# Changing a minibinder against Cmr5, one mutant at a time

The target was CRISPR type III-B/RAMP module-associated protein Cmr5, from Candidatus Hydrothermota bacterium.

Target sequence: MRRSERVSWNLGLKNYRRVKMAKIESLEQVRAKHAWEFIESIDKNFDKIASLTRRLPAMLLTSGLGQTVAFCLSKDEGKTVIDNIAKHLSEVTGIEGITCGNDLLEKIKGSNHETYIIFSRETLKYVTWLKRLIEAQTEE

Starting minibinder: METEKEKEEKEELIDFLLRISIKILIEFKKALKRLIKNGADPKIVKKIWDKFEDEFFKDFIELEKKIKEL

Predicted structure:
Amino acid sequence: MRRSERVSWNLGLKNYRRVKMAKIESLEQVRAKHAWEFIESIDKNFDKIASLTRRLPAMLLTSGLGQTVAFCLSKDEGKTVIDNIAKHLSEVTGIEGITCGNDLLEKIKGSNHETYIIFSRETLKYVTWLKRLIEAQTEE
Amino acid sequence: METEKEKEEKEELIDFLLRISIKILIEFKKALKRLIKNGADPKIVKKIWDKFEDEFFKDFIELEKKIKEL
């Protein structure tokens, strides 16, 4: 039984559908926008965050998701980055209970093979956008 | 069909376009912030920015796909 049937959503459905249909985003667009908004939000430790972020794609490929998440959690600037990654993963996968890097680490330890692959692949694609945008802003 | 050199040239072009485009995006946001400081309605400026930001990434991703298909 759908709870949405009791919400004002049904009363304004015509307007909601018109707005909703006008705003369609690909997963790649979501990645880019989330990454950009995170980078814009950085008010301190930008150099350390940028240095770490440049290393993340390679670190994922060589050490895997679990070790990369644990490494990020060991550093203050790493917590900032991995908390953002965790929020992105939760939003695009729909998997609940992941609000920070610590949640992500716990989820990884309890995950089956399929979930681990999904998180690993999406994390790599997302941190690749983070790296691209960091490099676009800092290289001259 | 496509050589490794040709793939690298396309990626270099895409990276170059992203660098230029991001600098423009940053400068546009700075200009919009100055409008707010000079009395423009922040809600209207945010609406302009949100629309521009959404279209920017949508268009860049489409351009990237087209370049890769050359």

All structures and binding effects described here were predicted by computer, and none was measured.

## K5E

K5E ranked about level with the parent, the best design so far, and was not kept. Neither Lys5 nor Glu5, early in the binder's first helix, made steady contact with the target, which probably explains why reversing the charge mattered so little.

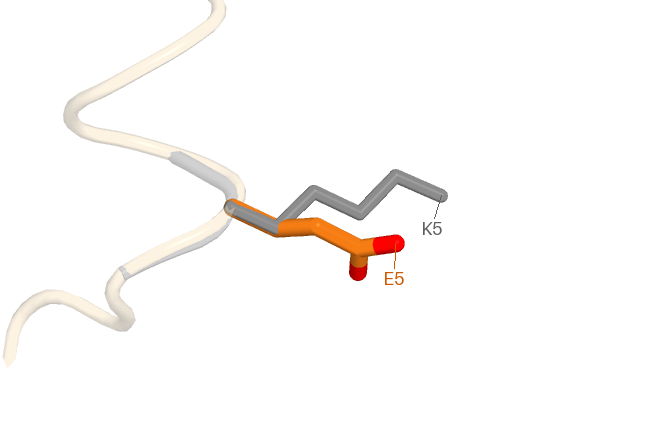
K5E, with the old binder laid onto the new pose, shows the old side chain in gray and the new in orange; target residues would be blue, but none is close enough to draw. Dashes in these pictures mark polar contacts in a single prediction; the text follows the consensus of the predictions, so the two can differ.

## I22V

With I22V, predicted binding was essentially unchanged, and the parent stayed. Ile22 in the first helix packed against the target's Trp36, Leu133 and Ala136. The shorter valine gave up Leu133 but touched Gln137, suggesting that either branched hydrophobic residue could fill this spot.

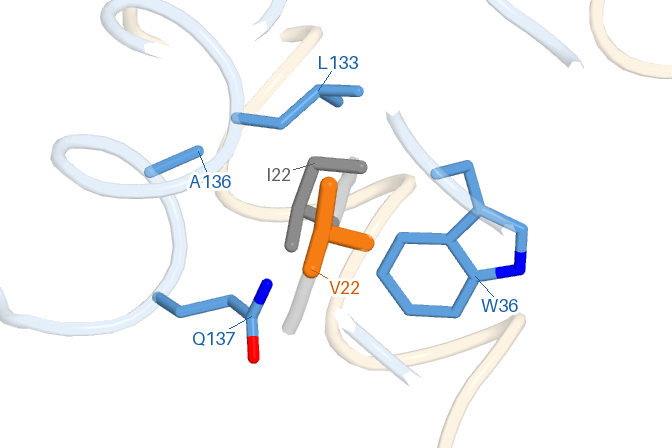
I22V with target residues Trp36, Leu133, Ala136 and Gln137.

## F60H

F60H came out behind in the prediction and was dropped. Phe60 in the second helix rested on the target's Trp129, whereas histidine only grazed Trp129 and Arg132. The binder's Leu18 picked up contact with Trp129, but that apparently did not make up for a smaller, more polar ring.

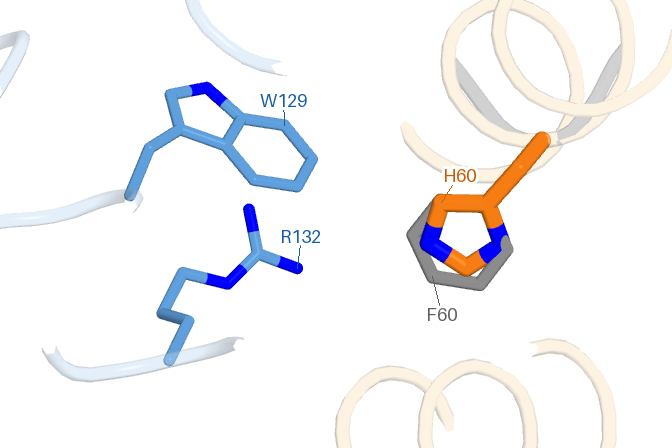
F60H beside the target's Trp129 and Arg132.

## D54A

Predicted binding was far weaker for D54A, so it was discarded. Asp54 in the second helix formed a salt bridge with the target's Lys33, though it also lay near the like-charged Glu25. The mutant could not be placed reliably on the target, suggesting that the bridge was worth more than any repulsion cost.

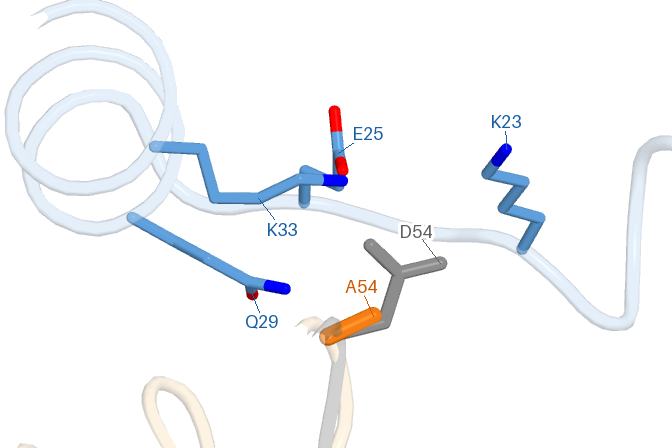
D54A laid onto the parent's pose, with target residues Lys23, Glu25, Gln29 and Lys33.

## L25E

L25E ranked far lower and was set aside. Leu25 in the first helix lay against the target's Trp36, and with glutamate there the model found no convincing arrangement of the complex. A charged group is probably costly to bury against that large aromatic ring.

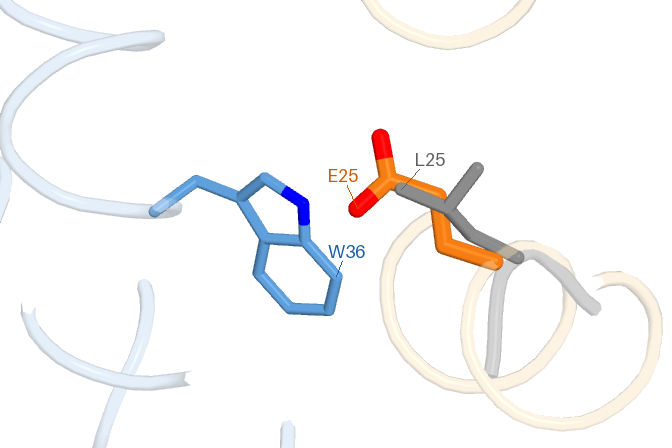
L25E on the parent's pose, next to the target's Trp36.

## L25T/I26M

The pair L25T/I26M fell far behind in the prediction and was not kept. Thr25 still touched the target's Trp36, but Met26 held only Gln137, where Ile26 had also reached Trp36. The binder's Glu53 gained contact with the target's Glu37, while Phe60 came off the target's Trp129. Thinner hydrophobic cover around the tryptophans may be the reason, though neither change was tested alone.

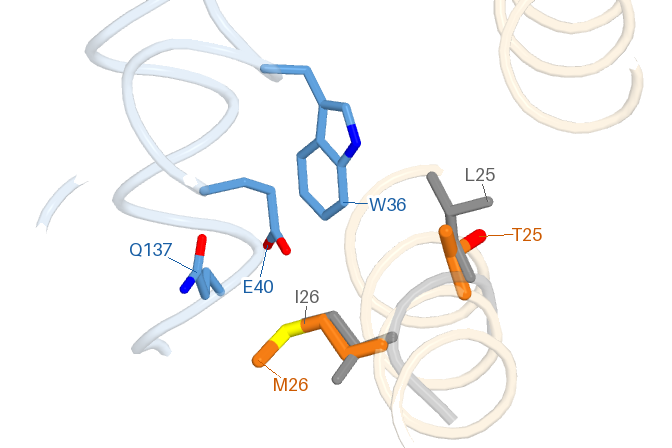
L25T/I26M with the target's Trp36, Glu40 and Gln137.

## L18I

L18I made predicted binding much weaker, and the leucine stayed. From the first helix, Leu18 reached the target's Arg132, Leu133 and Ala136, but isoleucine retained only Arg132. The two side chains have the same atoms, so shape was the likely issue: isoleucine branches closer to the backbone.

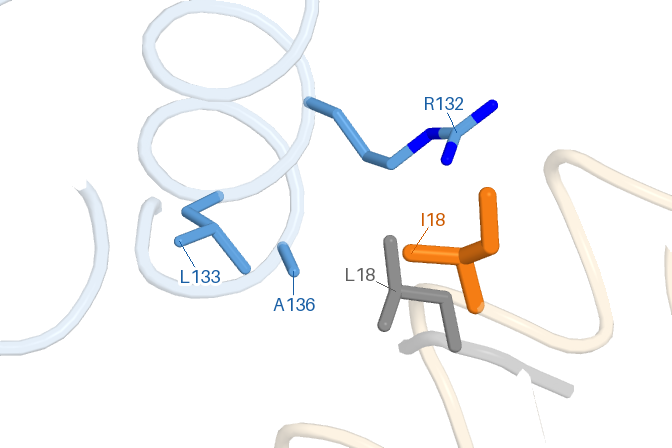
L18I among target residues Arg132, Leu133 and Ala136.

## R19K/W49Y

R19K/W49Y came out ahead in the prediction and became the new parent. Lys19 in the first helix packed on the target's Ala136, as arginine had. In the second helix, Trp49 had simply leaned on the target's Trp36, while Tyr49 hydrogen-bonded to both Trp36 and Glu40. The binder's Phe57 also gained contact with the target's Leu133.

Tyrosine's hydroxyl can both donate and accept hydrogen bonds, which makes it a plausible source of the gain. Because the changes came together, neither can take the credit.

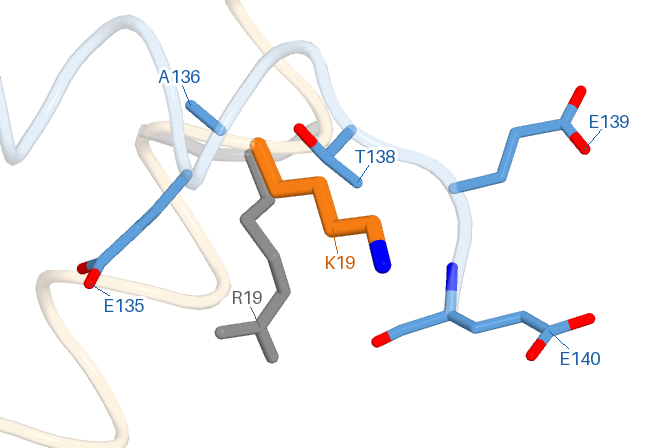
R19K with target residues Glu135, Ala136, Thr138, Glu139 and Glu140.

## E53M/K68R

E53M/K68R finished roughly even with the new parent in the prediction and was not adopted. Glu53 in the second helix had packed on the target's Trp36 and Glu37, with its charge close to Glu37 and Glu40. Methionine removed that charge but only brushed Trp36, and the binder's Lys58 gained contact with the target's Gln29.

Meanwhile Arg68 came near the target's positively charged Arg132, where Lys68 had made no steady contact. One repulsion may have been traded for another.

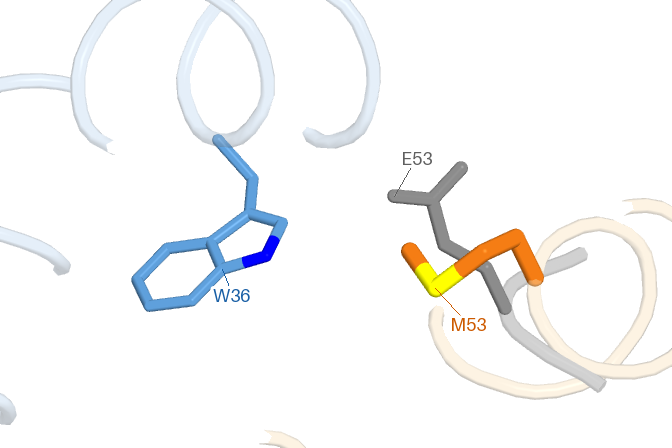
E53M near the target's Trp36, with the old binder laid onto the new pose.

## I61H

I61H ranked much lower and was dropped. Ile61 in the second helix fitted against the target's Glu28, Gln29 and Trp129, while histidine kept only Glu28. The binder's Asp54 also lost a backbone hydrogen bond with the target's Gln29, though Lys58 gained packing there. A flat, polar ring seemed a poor substitute for a compact hydrophobic side chain.

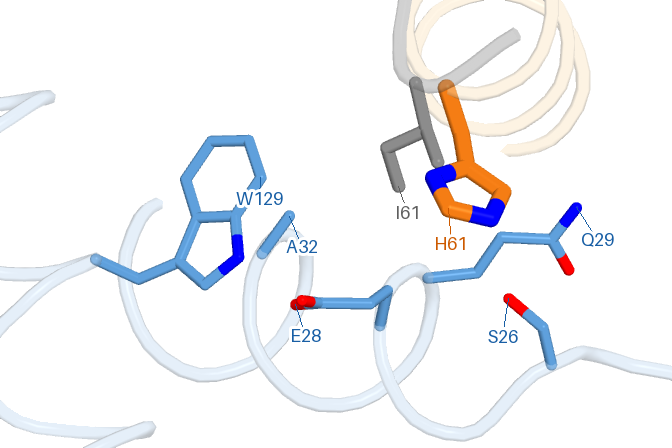
I61H with the target's Ser26, Glu28, Gln29, Ala32 and Trp129.

## K29Y/I61R

For K29Y/I61R, predicted binding was far weaker, and the parent stayed. Tyrosine could not reproduce the salt bridge from Lys29, in the first helix, to the target's Glu40. Arginine put a long, charged chain where Ile61 had met the target's Glu28, Gln29 and Trp129. No dependable pose emerged, and either change could have been responsible, although I61H had already shown position 61 to be sensitive.

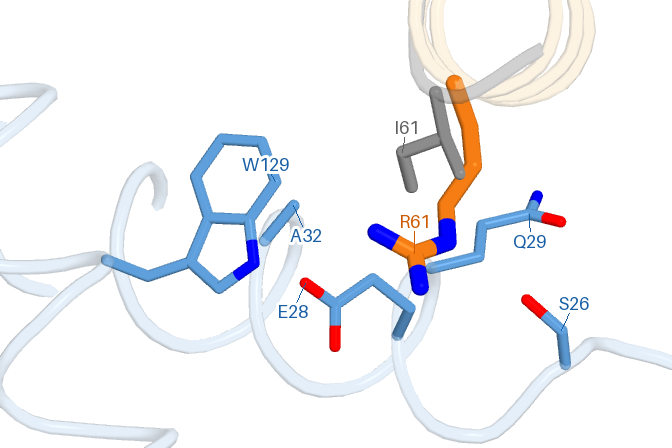
I61R laid onto the parent's pose, with target residues Ser26, Glu28, Gln29, Ala32 and Trp129.

## Y49R/E64D

Y49R/E64D came out far behind in the prediction and was discarded. Arg49 made no steady contact, giving up tyrosine's hydrogen bonds to the target's Trp36 and Glu40. Further along the second helix, Asp64 preserved glutamate's salt bridge to the target's Arg132, and the binder's Asp15 and Phe60 gained contacts with that arginine too.

The binder's Glu53 moved away from the target's Trp36 and Glu37. The lost contacts point toward position 49, but the shorter acid at 64 may also have contributed.

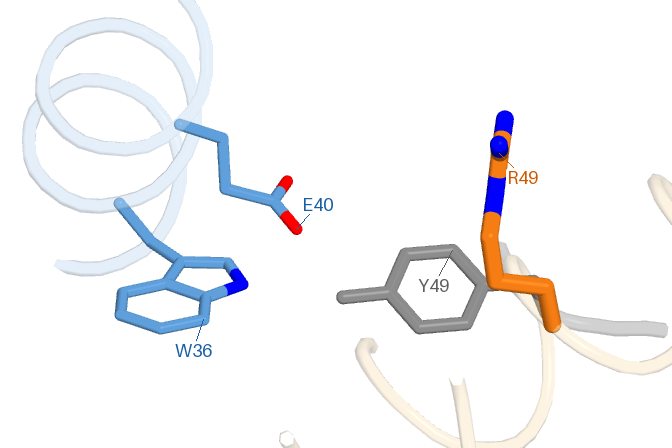
Y49R beside the target's Trp36 and Glu40.

## K19W/F60E

K19W/F60E ranked far below the parent and was not kept. A bulky ring replaced the lysine on the target's Ala136, and a charge replaced the phenylalanine on its Trp129, leaving the binder's placement uncertain. The result fitted the earlier hint that position 60 prefers a nonpolar ring, but crowding at 19 could not be ruled out.

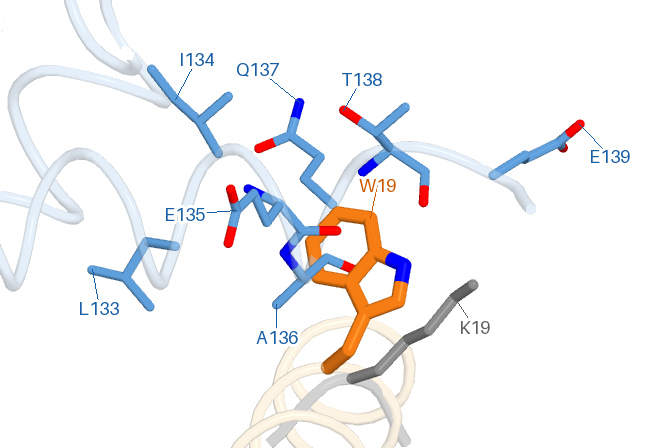
K19W on the parent's pose, with the target's stretch from Leu133 to Glu139.

## E53I

With E53I, predicted binding was stronger, and this mutant became the parent. Isoleucine only lightly touched the target's Lys33 and Trp36, but it removed the negative charge beside Glu37 and Glu40. The binder's Tyr49 gained packing on the target's Glu40, and Lys58 on its Gln29.

Relief of repulsion is a plausible explanation. Methionine had removed the same charge without a gain, however, so either K68R masked the benefit then or isoleucine's shape mattered too.

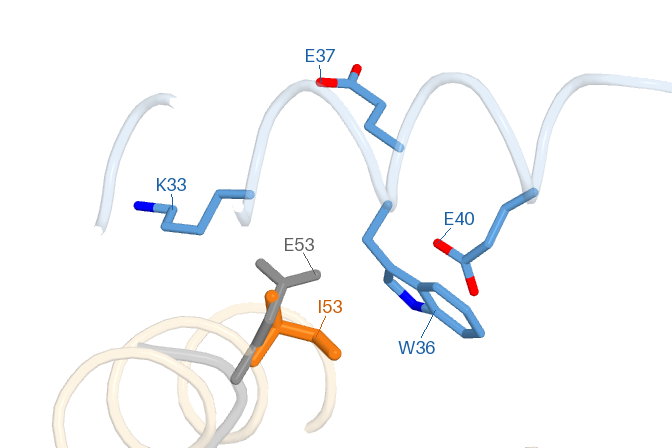
E53I with target residues Lys33, Trp36, Glu37 and Glu40.

## D50N/K51E

D50N/K51E made predicted binding much weaker and was dropped. Neither of these second-helix positions touched the target steadily before or after, yet the binder's Phe60 lost its hold on the target's Trp129. The contacts do not explain how that happened or why the loss was so large.

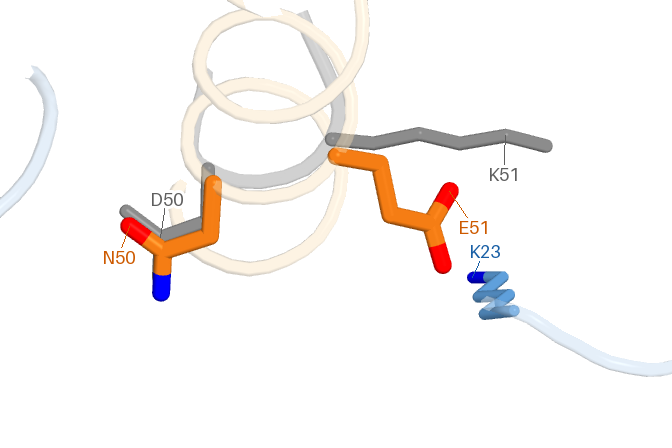
D50N/K51E with the target's Lys23.

## E55I

E55I left the ranking about where it was, and the parent stayed. Although it sat next to the binder's Asp54 in the second helix, position 55 had no steady target contact as glutamate or isoleucine. The added hydrophobic surface apparently had nothing on the target to pack against.

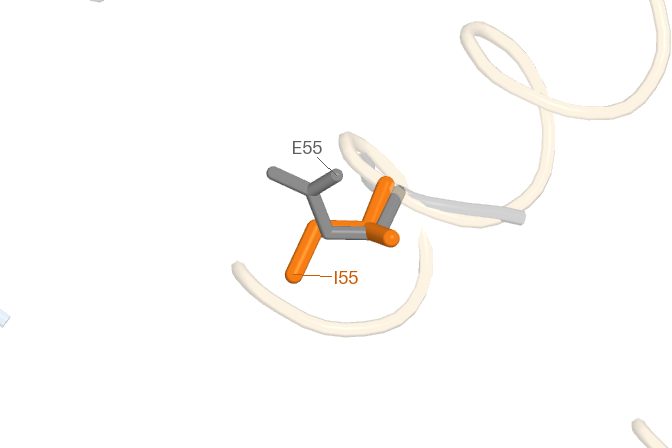
E55I, with no target residue close enough to draw.

## L18S/F57E

In the prediction, L18S/F57E trailed the parent by a wide margin, so it was discarded. Leu18 had covered the target's Arg132, Leu133 and Ala136, while Phe57 in the second helix spanned Ala32, Lys33, Trp36, Trp129 and Leu133. With serine and glutamate in their places, no trustworthy pose was found. Both changes probably stripped away central hydrophobic packing, in unknown shares.

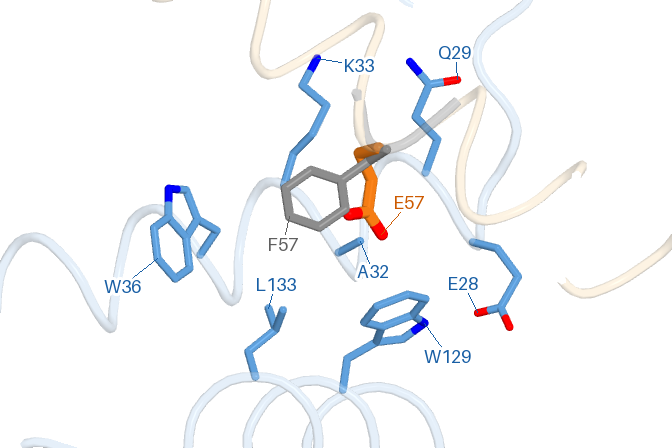
F57E laid onto the parent's pose, with the target's Glu28, Gln29, Ala32, Lys33, Trp36, Trp129 and Leu133.

## L25I

Predicted binding held about steady with L25I, which was not carried forward. Isoleucine packed on the target's Trp36 as leucine had, and the binder's Ile53 settled more closely against that ring. Unlike position 18, this site seemed to care more about hydrophobicity than about branching.

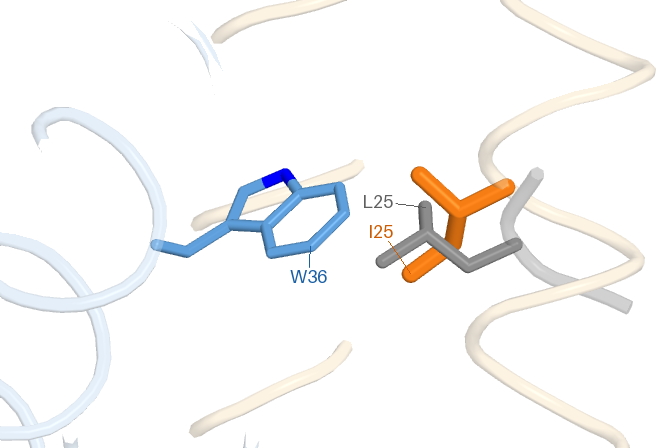
L25I next to the target's Trp36.

## E12K/L35A

E12K/L35A ranked about the same as the parent and was not kept. Both positions lay in the first helix and had no steady target contact with either the old or the new residues, consistent with the neutral result.

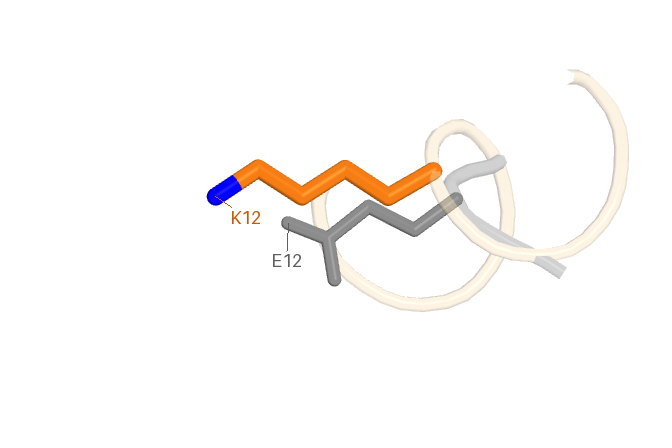
E12K, with no target residue near enough to be shown.

## The final design

The best design overall carried R19K/W49Y/E53I and ranked far higher than the start. Its interface was predicted with confidence, and in this model the binder's Lys19 formed a salt bridge with the target's Glu139.

Final sequence: METEKEKEEKEELIDFLLKISIKILIEFKKALKRLIKNGADPKIVKKIYDKFIDEFFKDFIELEKKIKEL

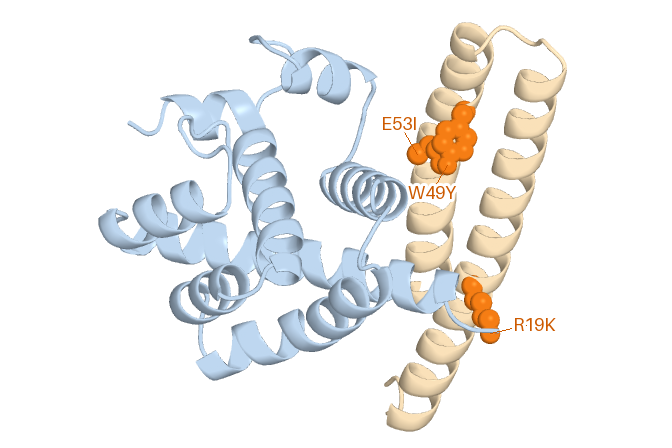
The whole final complex, with the target in pale blue, the binder in pale orange and the side chains that differ from the start as orange spheres.

## What this target wants from a binder

The predictions favored hydrophobic cover over the target's Trp36, Trp129, Leu133 and Ala136. On the binder's first helix, that meant leucine specifically at 18, isoleucine or valine at 22, and leucine or isoleucine at 25. On the second, it meant phenylalanine at 60 and isoleucine at 61. Phe57 had the broadest reach, although it was never changed alone.

Around this patch, the favored designs paired charges: the binder's Asp54 with the target's Lys33, Lys29 with Glu40, and Glu64 with Arg132. Only the first was tested by a single change, and losing it was very costly. They also placed a hydrogen-bonding tyrosine at 49, against the target's Trp36 and Glu40, and an uncharged isoleucine at 53.

The predictions argued against polar or charged residues in the hydrophobic patch, and against an acid at 53 facing the target's Glu37 and Glu40. Most changes away from the interface made little difference, but D50N/K51E showed that a lack of contact did not guarantee a safe change.